# Designing a minibinder against a DUF6438 domain-containing protein

The target was a DUF6438 domain-containing protein from Flavobacteriales.

Target sequence: MPAFYKKTMCFGPCPAFTFEVTPTGAATLSIVRPLRESPLSELPPGAYQAQMTDVSAWNARINTAAEQVHYASLDSLYDNPRVTDLPAVITEWNGKSVTNRYNGPDLTTLYAAFDEAMSALNWRSIETK

The site was made of target loops: C10 to C14, N80 to P87, and Y102 with N103. It offered exposed backbone, nonpolar side chains such as F11, V83 and L86, and charges at R82 and D85. The binder was a 93-residue miniprotein.

Starting design: MEELREELREIVKHIEENPGSYLGLIVGDKVYAFKLDKEGNLYMAVFEKEDYEKAGSVFALMEKSINYDEESIKNVEDGVDKALKFVLEVESQ

Predicted structure:
């Protein structure tokens, strides 16, 4: 399944990145702000690519985490525009996109599964841009 | 008023988890800006919403301002109490 997992910028030291995976397991990671408290924390800002070797196992793991947080039944947006400058966590899984910025459900199980998958990949820098 | 307190709780939690970051809250025609340093000092300021709209962020406004309140906080809830007091005092004037 194609997947998307993004943390937007804050005005501060918050991690900021975009992680994407195609149905065949080709993955990209774009880092805008270093991933603090992560095995990937030493990757500098930039673009990276990797190939996932076991796409079936990954699909099963993310799908289990998504079921645990009832992802399919969530709203597409949890936000409060009165709160300024707050970053969002944006996910897409199984054709459903959720933007979680303010007062959203506890999605830490799903985010942890994405974080685990990201950390397990062998990222190579993309220098063409 | 519970909505305001919850909004301020989310703000104070974020800046406590990310020291040096800035967040704001739009209340009517004003924007209240908040920052927490690593020593536990909460910085609070108020700006006109129109000025926020021109600047694009509370970071841009607050970095140039010398007019802010500063209070040491013990924890997130103490910060929420102090932030709420600041907002309510301004709104009551």
């Amino acid at each position: 399944m194609p997947a998307f997992y993004k943390k937007t910028m804050c005005f501060g030291p918050c991690p900021a990145f975009t992680f994407e995976v195609t149905p065949t397991g080709a993955a990209t990671l774009s880092i805008v702000r270093p991933l603090r408290e992560s095995p990937l924390s030493e990757l500098p800002p930039g673009a990276y690519q990797a190939q996932m070797t076991d796409v079936s196992a990954w699909n099963a793991r993310i799908n289990t985490a998504a079921e645990q947080v009832h992802y399919a039944s969530l709203d597409s947006l949890y936000d409060n525009p009165r709160v300024t400058d707050l970053p969002a966590v944006i996910t897409e899984w199984n054709g459903k996109s959720v933007t979680n910025r303010y007062n959203g459900p506890d999605l830490t199980t799903l985010y942890a599964a994405f974080d685990e998958a990201m950390s397990a990949l062998n990222w190579r820098s993309i220098e063409t841009k | 008023m519970e909505e305001l307190r919850e909004e301020l709780r989310e703000i104070v939690k974020h800046i406590e988890e990310n020291p040096g970051s800035y967040l704001g809250l739009i209340v009517g025609d004003k924007v209240y800006a908040f920052k927490l340093d690593k020593e536990g000092n909460l910085y609070m300021a108020v700006f006109e919403k129109e000025d926020y709209e021109k600047a694009g962020s509370v970071f841009a406004l607050m970095e140039k301002s010398i007019n802010y309140d500063e209070e040491s906080i013990k924890n997130v809830e103490d910060g929420v109490d102090k932030a709420l007091k600041f907002v309510l005092e301004v709104e009551s004037q």

Its first helix lay along target N80, R82, V83, L86, P87 and Y102, while its first strand made backbone hydrogen bonds with target F11, R82 and T84. No binding measurements enter this account; every structure and effect is a prediction. Each variant was built from the running best and compared with it.

## 1. E6R

E6R was predicted to leave binding about the same. Binder position 6, in the first helix, only grazed target Y102 as either glutamate or arginine, which may explain why reversing the charge mattered so little. The starting design remained the running best.

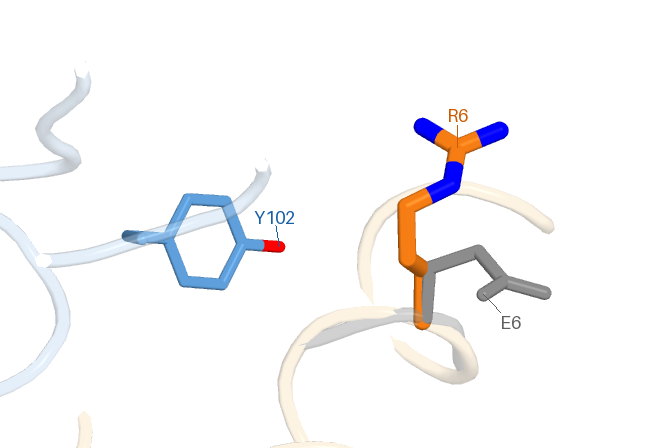
E6R near target Y102, with the old side chain gray, the new one orange and target residues blue, as in all the close-ups. Each close-up shows one of several predicted models, with close polar atoms joined by dashes; the text follows the consensus of the predictions, so the two can differ.

## 2. E17A and L23F

Together, E17A and L23F were expected to reduce affinity sharply, and neither was kept. The variant had no reliable bound arrangement. Binder E17 had only brushed target R36, whereas L23, on the first strand, had packed against target D85 and L86. A rigid aromatic ring may have been too bulky there, although L23F was not tested alone.

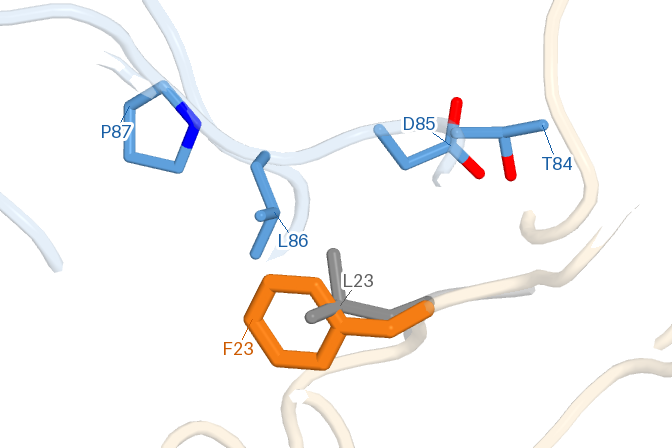
L23F with target T84, D85, L86 and P87.

## 3. I11V, E17I and N18D

The variant carrying I11V, E17I and N18D was predicted to weaken binding greatly and was dropped. In the binder's first helix, the shorter V11 hardly reached target V83, and I17 made no lasting contact. Loop residue N18 had packed on target P13 and C14 and hydrogen-bonded to R36; aspartate only skimmed P13, despite a charge that might have suited arginine. Binder Y22 also lost its backbone bond to target F11, though F59 gained one to target D85.

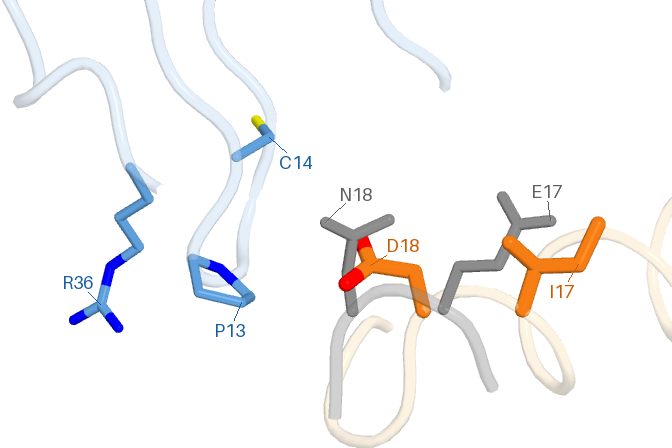
N18D and E17I with target P13, C14 and R36.

## 4. E7Q, E10L and L23F

With E7Q, E10L and L23F, affinity was expected to fall steeply, so the running best stood. No dependable complex emerged. Binder E7 had formed a hydrogen bond with target N80 and a salt bridge with R82, and neutral glutamine cannot supply the latter. E10L altered the helix residue resting on target Y102. L23F had now appeared in two poor variants, which raised suspicion without isolating it.

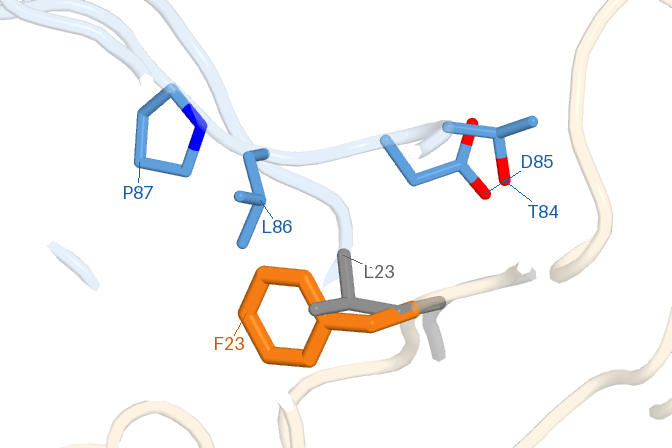
L23F beside target T84, D85, L86 and P87.

## 5. P19L, Y22Q and L25M

Combining P19L, Y22Q and L25M was predicted to weaken binding severely, and the set was discarded. Binder P19 had lightly touched target P13, Y22 had bonded through its backbone to target F11, and L25 had packed on target R82 and V83. Losing a rigid proline while changing two strand residues may have unsettled this edge of the binder, but the variant's placement was too uncertain to tell.

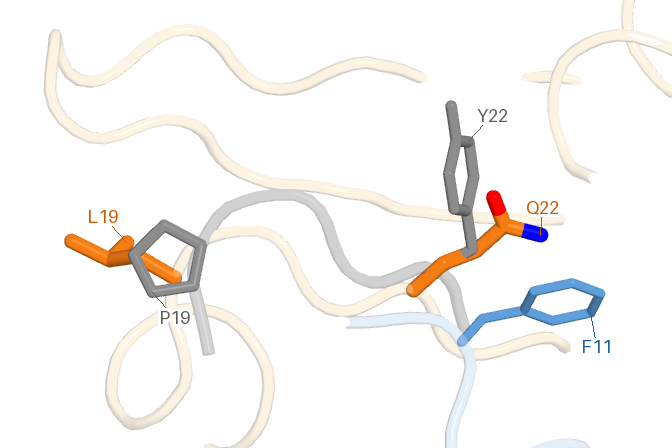
Y22Q and P19L, with target F11.

## 6. E7S, L23K and F59M

E7S, L23K and F59M were expected to reduce affinity by a wide margin and were not retained. The binder could not be placed with confidence. Serine removed the charge that paired with target R82, and methionine replaced a loop ring that had packed on target F11. Lysine at binder position 23 might have complemented target D85, but it also put a long, charged chain beside nonpolar L86.

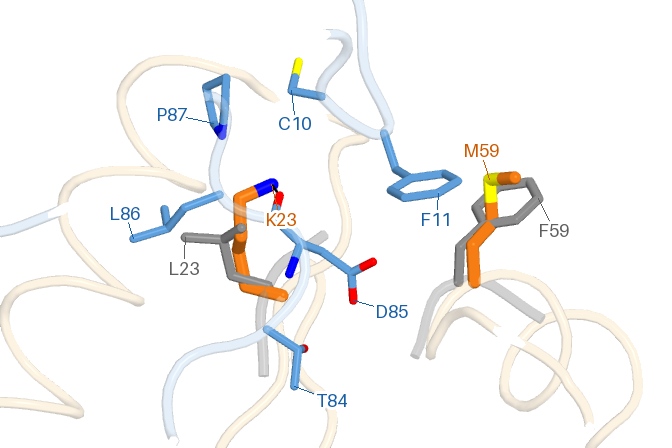
L23K and F59M with target C10, F11 and T84 to P87.

## 7. G24K and F59Y

Binding was predicted to weaken drastically with G24K and F59Y, leaving the running best unchanged. No convincing bound position was found. Binder G24 had hydrogen-bonded through its backbone to target T84, and glycine's lack of a side chain plausibly allowed that close approach. F59Y added only a hydroxyl to the ring against target F11, though its share of the loss was unknown.

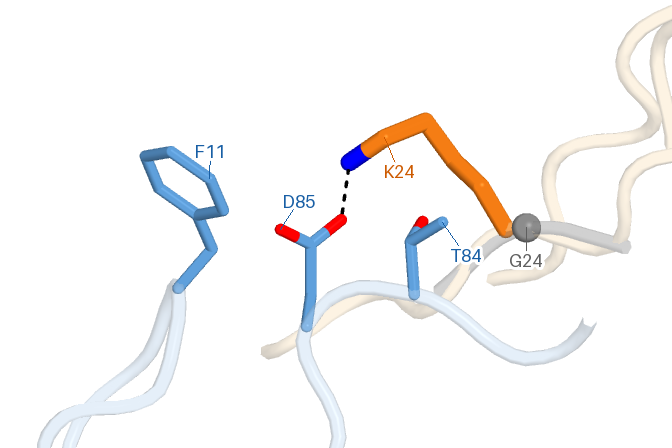
G24K with target F11, T84 and D85.

## 8. N18E, G24K and Y52F

The replacements N18E, G24K and Y52F were expected to reduce affinity heavily and were set aside. The complex was again uncertain. N18E lengthened and charged the binder residue against target P13 and C14, while Y52F removed the hydroxyl from a second-helix residue that packed on target T84. The return of G24K with different partners supported the inference that the strand had little room beside T84.

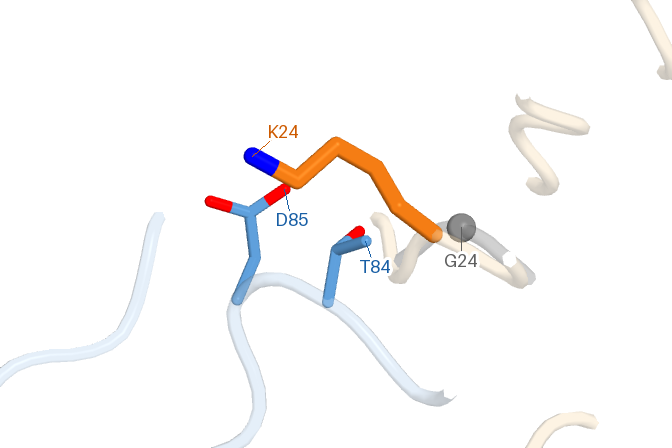
G24K near target T84 and D85, with the variant superimposed on the earlier design's pose.

## 9. N18E, I26E and L61I

For N18E, I26E and L61I, the prediction was much weaker binding, and none was carried forward. The variant lacked a trustworthy pose. Binder I26 had bonded through its backbone to target R82 and packed on R82 and T84. Glutamate might attract arginine, but it gives up the branched, nonpolar shape that suits a strand and covers neighboring side chains. N18E may also have contributed; binder L61 had made no stable target contact.

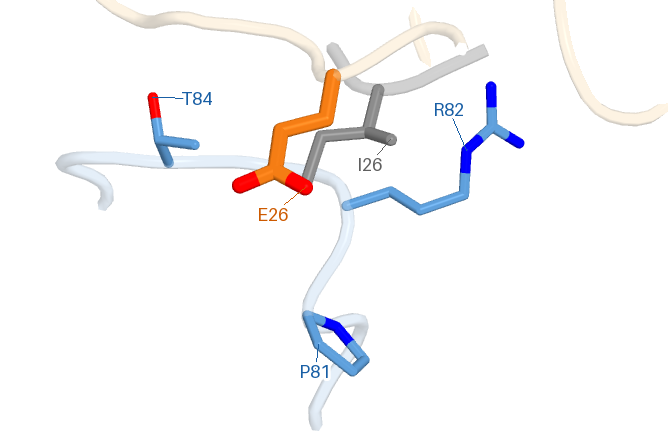
I26E with target P81, R82 and T84.

## 10. E10V

E10V was predicted to strengthen binding, and this variant became the running best. Binder position 10, in the first helix, packed on target Y102 both before and after. A compact nonpolar side chain probably suited the aromatic ring better than a carboxylate, which is costly to shield from water. The gain came even though binder L25 stopped packing on target V83.

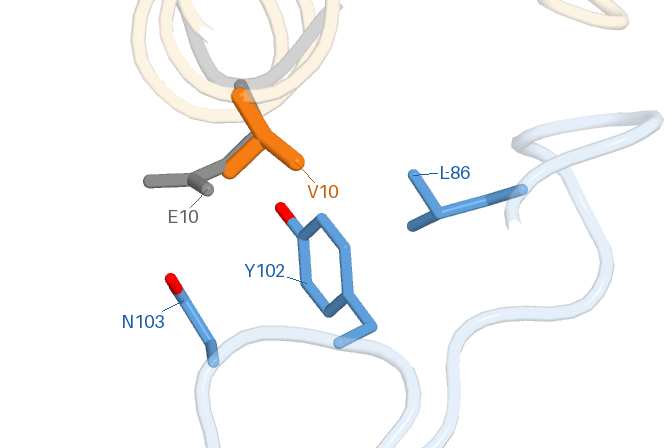
E10V with target L86, Y102 and N103.

## 11. V10L, Y22G and V58F

V10L, Y22G and V58F together were expected to reduce affinity substantially, so V10 stayed. Binder L10 reached target L86 as well as Y102, and G22 kept the backbone bond to target F11. However, F58 lost the backbone bond that valine had made to target D85, although binder Y52 gained a hydrogen bond there. Binder N18 also let go of target C14 and R36, and E7 of target V83. Extra reach at one position may have come with a poorer fit overall.

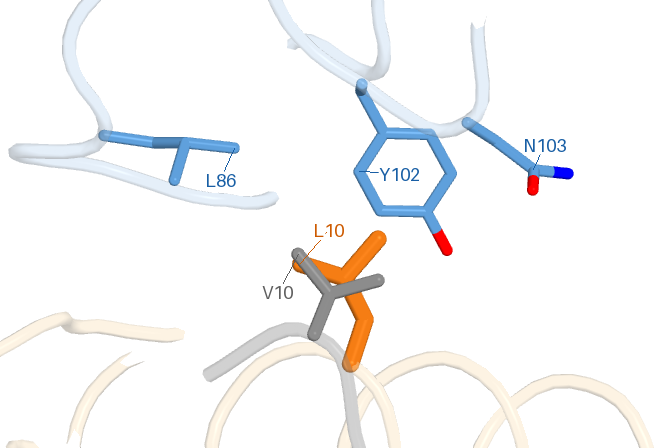
V10L with target L86, Y102 and N103.

## 12. Y22K and L23A

The pair Y22K and L23A was expected to enhance affinity and joined E10V in the running best. Both strand positions actually touched the target less. Binder K22 only grazed target F11 and D85, without the earlier backbone bond, and A23 brushed target T84, D85 and L86. Meanwhile, binder H14 gained packing on target C10. A smaller residue at position 23 may have let the helix settle closer, consistent with the poor phenylalanine and lysine variants, but the credit belonged to the pair.

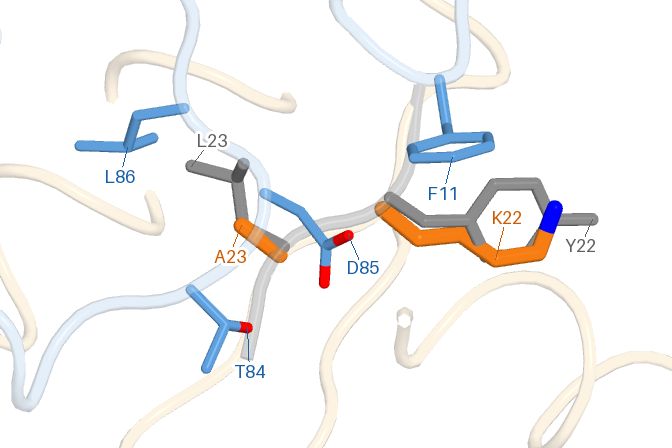
L23A and Y22K with target F11, T84, D85 and L86.

## 13. H14K, S21G and G24D

A large loss of affinity was expected from H14K, S21G and G24D, which were rejected. No bound arrangement was credible. The ring of binder H14 had packed on target C10, L86 and P87, a role that flexible lysine may fill poorly. Binder S21 had made only glancing contacts with target C10 to P13. G24D added bulk beside target T84 and a negative charge near D85.

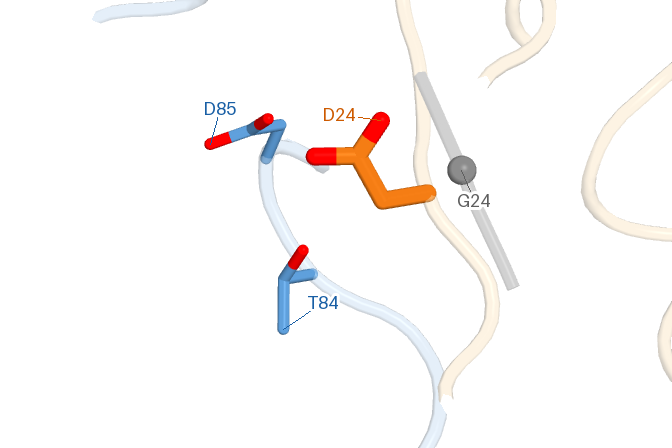
G24D with target T84 and D85.

## 14. E17S, G20P and S57A

E17S, G20P and S57A were predicted to have little net effect on binding, and the running best was retained. Binder S17 grazed target R36 as glutamate had, and A57 packed on target F11 as serine had. In the loop before the first strand, P20 extended glycine's light touch on target F11 to G12 and P13. Binder L25 regained target V83. These modest shifts fitted the unchanged outcome.

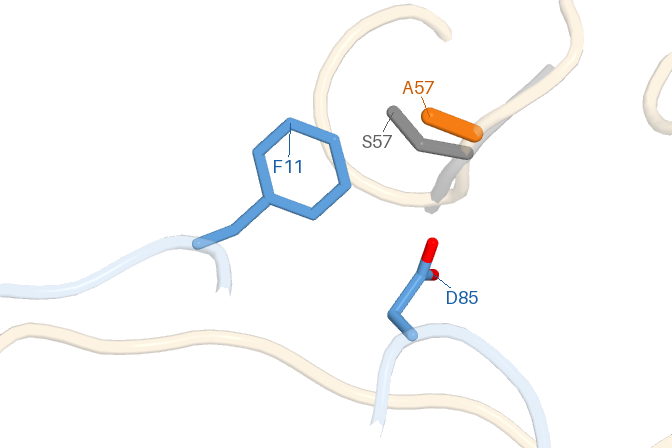
S57A with target F11 and D85.

## 15. E7L and S21E

With E7L and S21E, binding was predicted to weaken considerably, and both were dropped. Binder L7 packed on target Y102, giving up glutamate's hydrogen bond to N80, salt bridge with R82 and packing on V83. Binder E3 took over a salt bridge with target R82, E21 packed on target C10, and F59 gained a backbone bond to target D85. Yet binder E6, H14 and N18 lost their contacts with target N103, C10 and C14, respectively. This suggested that E7 helped position the helix.

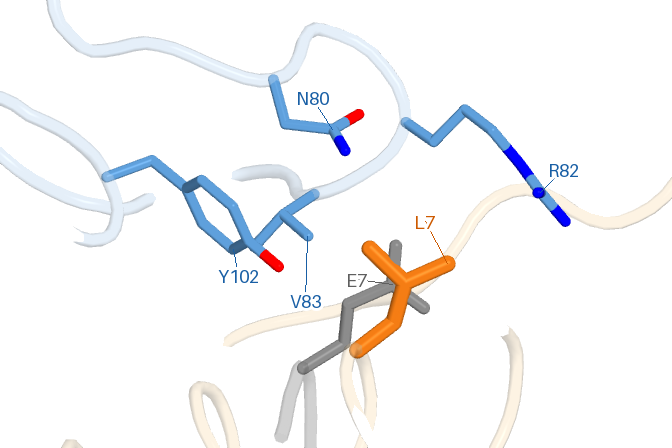
E7L with target N80, R82, V83 and Y102.

## 16. H14K, G24S and Y52L

H14K, G24S and Y52L were expected to reduce affinity markedly and were not adopted. Binder K14 kept target L86 but lost C10 and P87, and L52 no longer rested on target T84. S24 preserved the backbone pairing with target T84 and hydrogen-bonded to D85, so a small side chain could be accommodated. Binder V10 and A23 gained packing on target N103 and L86, but E6, S57 and V58 lost target N103, F11 and D85, respectively. The missing rings at positions 14 and 52 plausibly contributed to the decline.

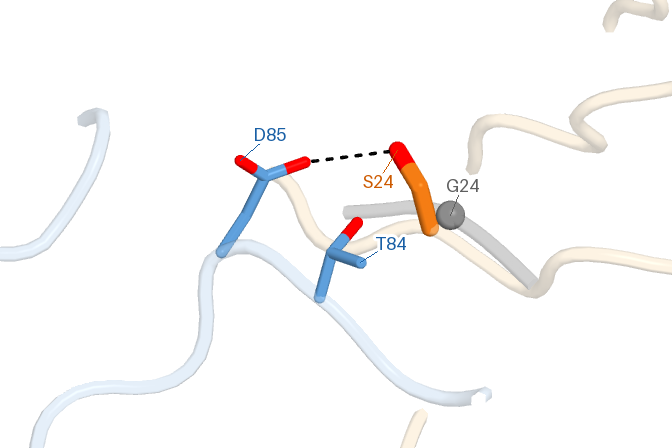
G24S with target T84 and D85.

## 17. G20P, S57A and S65T

The combination of G20P, S57A and S65T was predicted to strengthen binding and became the running best. Binder P20 lightly touched target F11, G12 and P13, while loop residues A57 and T65 made no lasting target contact. Binder K22 now packed on target F11 as F59 left it. Y52 exchanged packing on target T84 for a hydrogen bond to D85, and V58 lost its backbone bond to D85.

Proline may have stiffened the loop, but G20P and S57A had brought no clear gain in variant 14. This variant differed by keeping E17 and adding S65T, and the contacts did not explain why that helped.

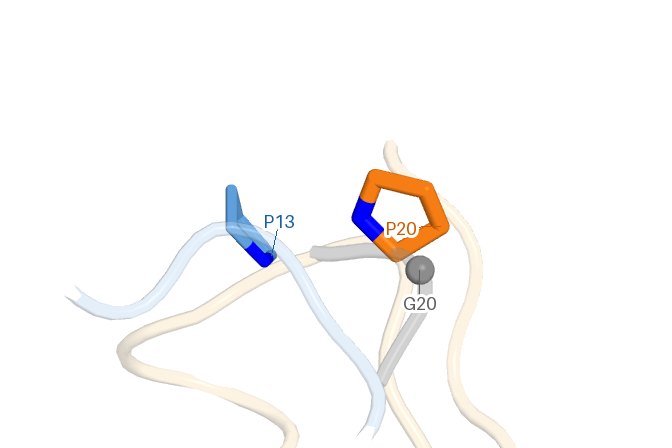
G20P with target P13.

## The final design

Variant 17 was the overall best, carrying E10V, G20P, Y22K, L23A, S57A and S65T. It was predicted to bind far more strongly than the starting design, with a confidently modelled interface.

Final design: MEELREELRVIVKHIEENPPSKAGLIVGDKVYAFKLDKEGNLYMAVFEKEDYEKAGAVFALMEKTINYDEESIKNVEDGVDKALKFVLEVESQ

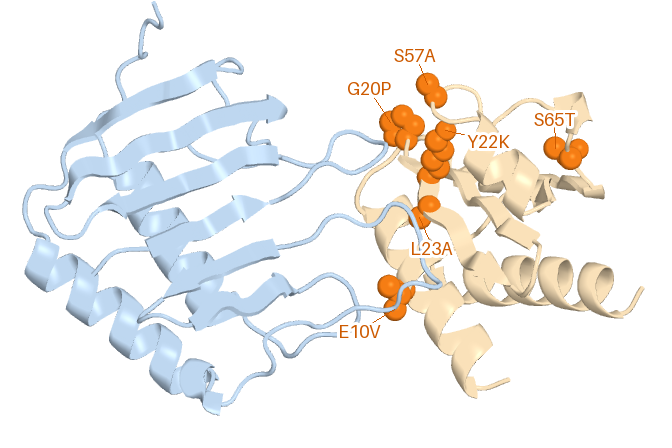
The final complex, with the target pale blue, the binder pale orange and side chains that differ from the start shown as orange spheres.

## What the target wants from a binder

The predictions favored a strand held by backbone hydrogen bonds, with binder K22 paired to target F11, G24 to T84 and I26 to R82. Glycine at position 24 and a small residue at 23 suited this close approach. Nonpolar L25 and I26 packed on target R82, and binder Y52 offered a hydrogen bond to target D85.

Along the helix, the favored design kept acidic E7 for target N80 and R82, compact nonpolar V10 for Y102, I11 for V83, and the H14 ring for C10, L86 and P87. Just beyond it, binder N18 packed on target C14. Binder E6 hydrogen-bonded to target N103, although arginine had been tolerated there in the starting design.

The predictions argued against large side chains at binder positions 23 and 24, removing the charge at 7, lysine at 14, and acidic residues at 18 or 26. Those warnings came from combined replacements and remain inferences; E10V was the only gain isolated to a single replacement.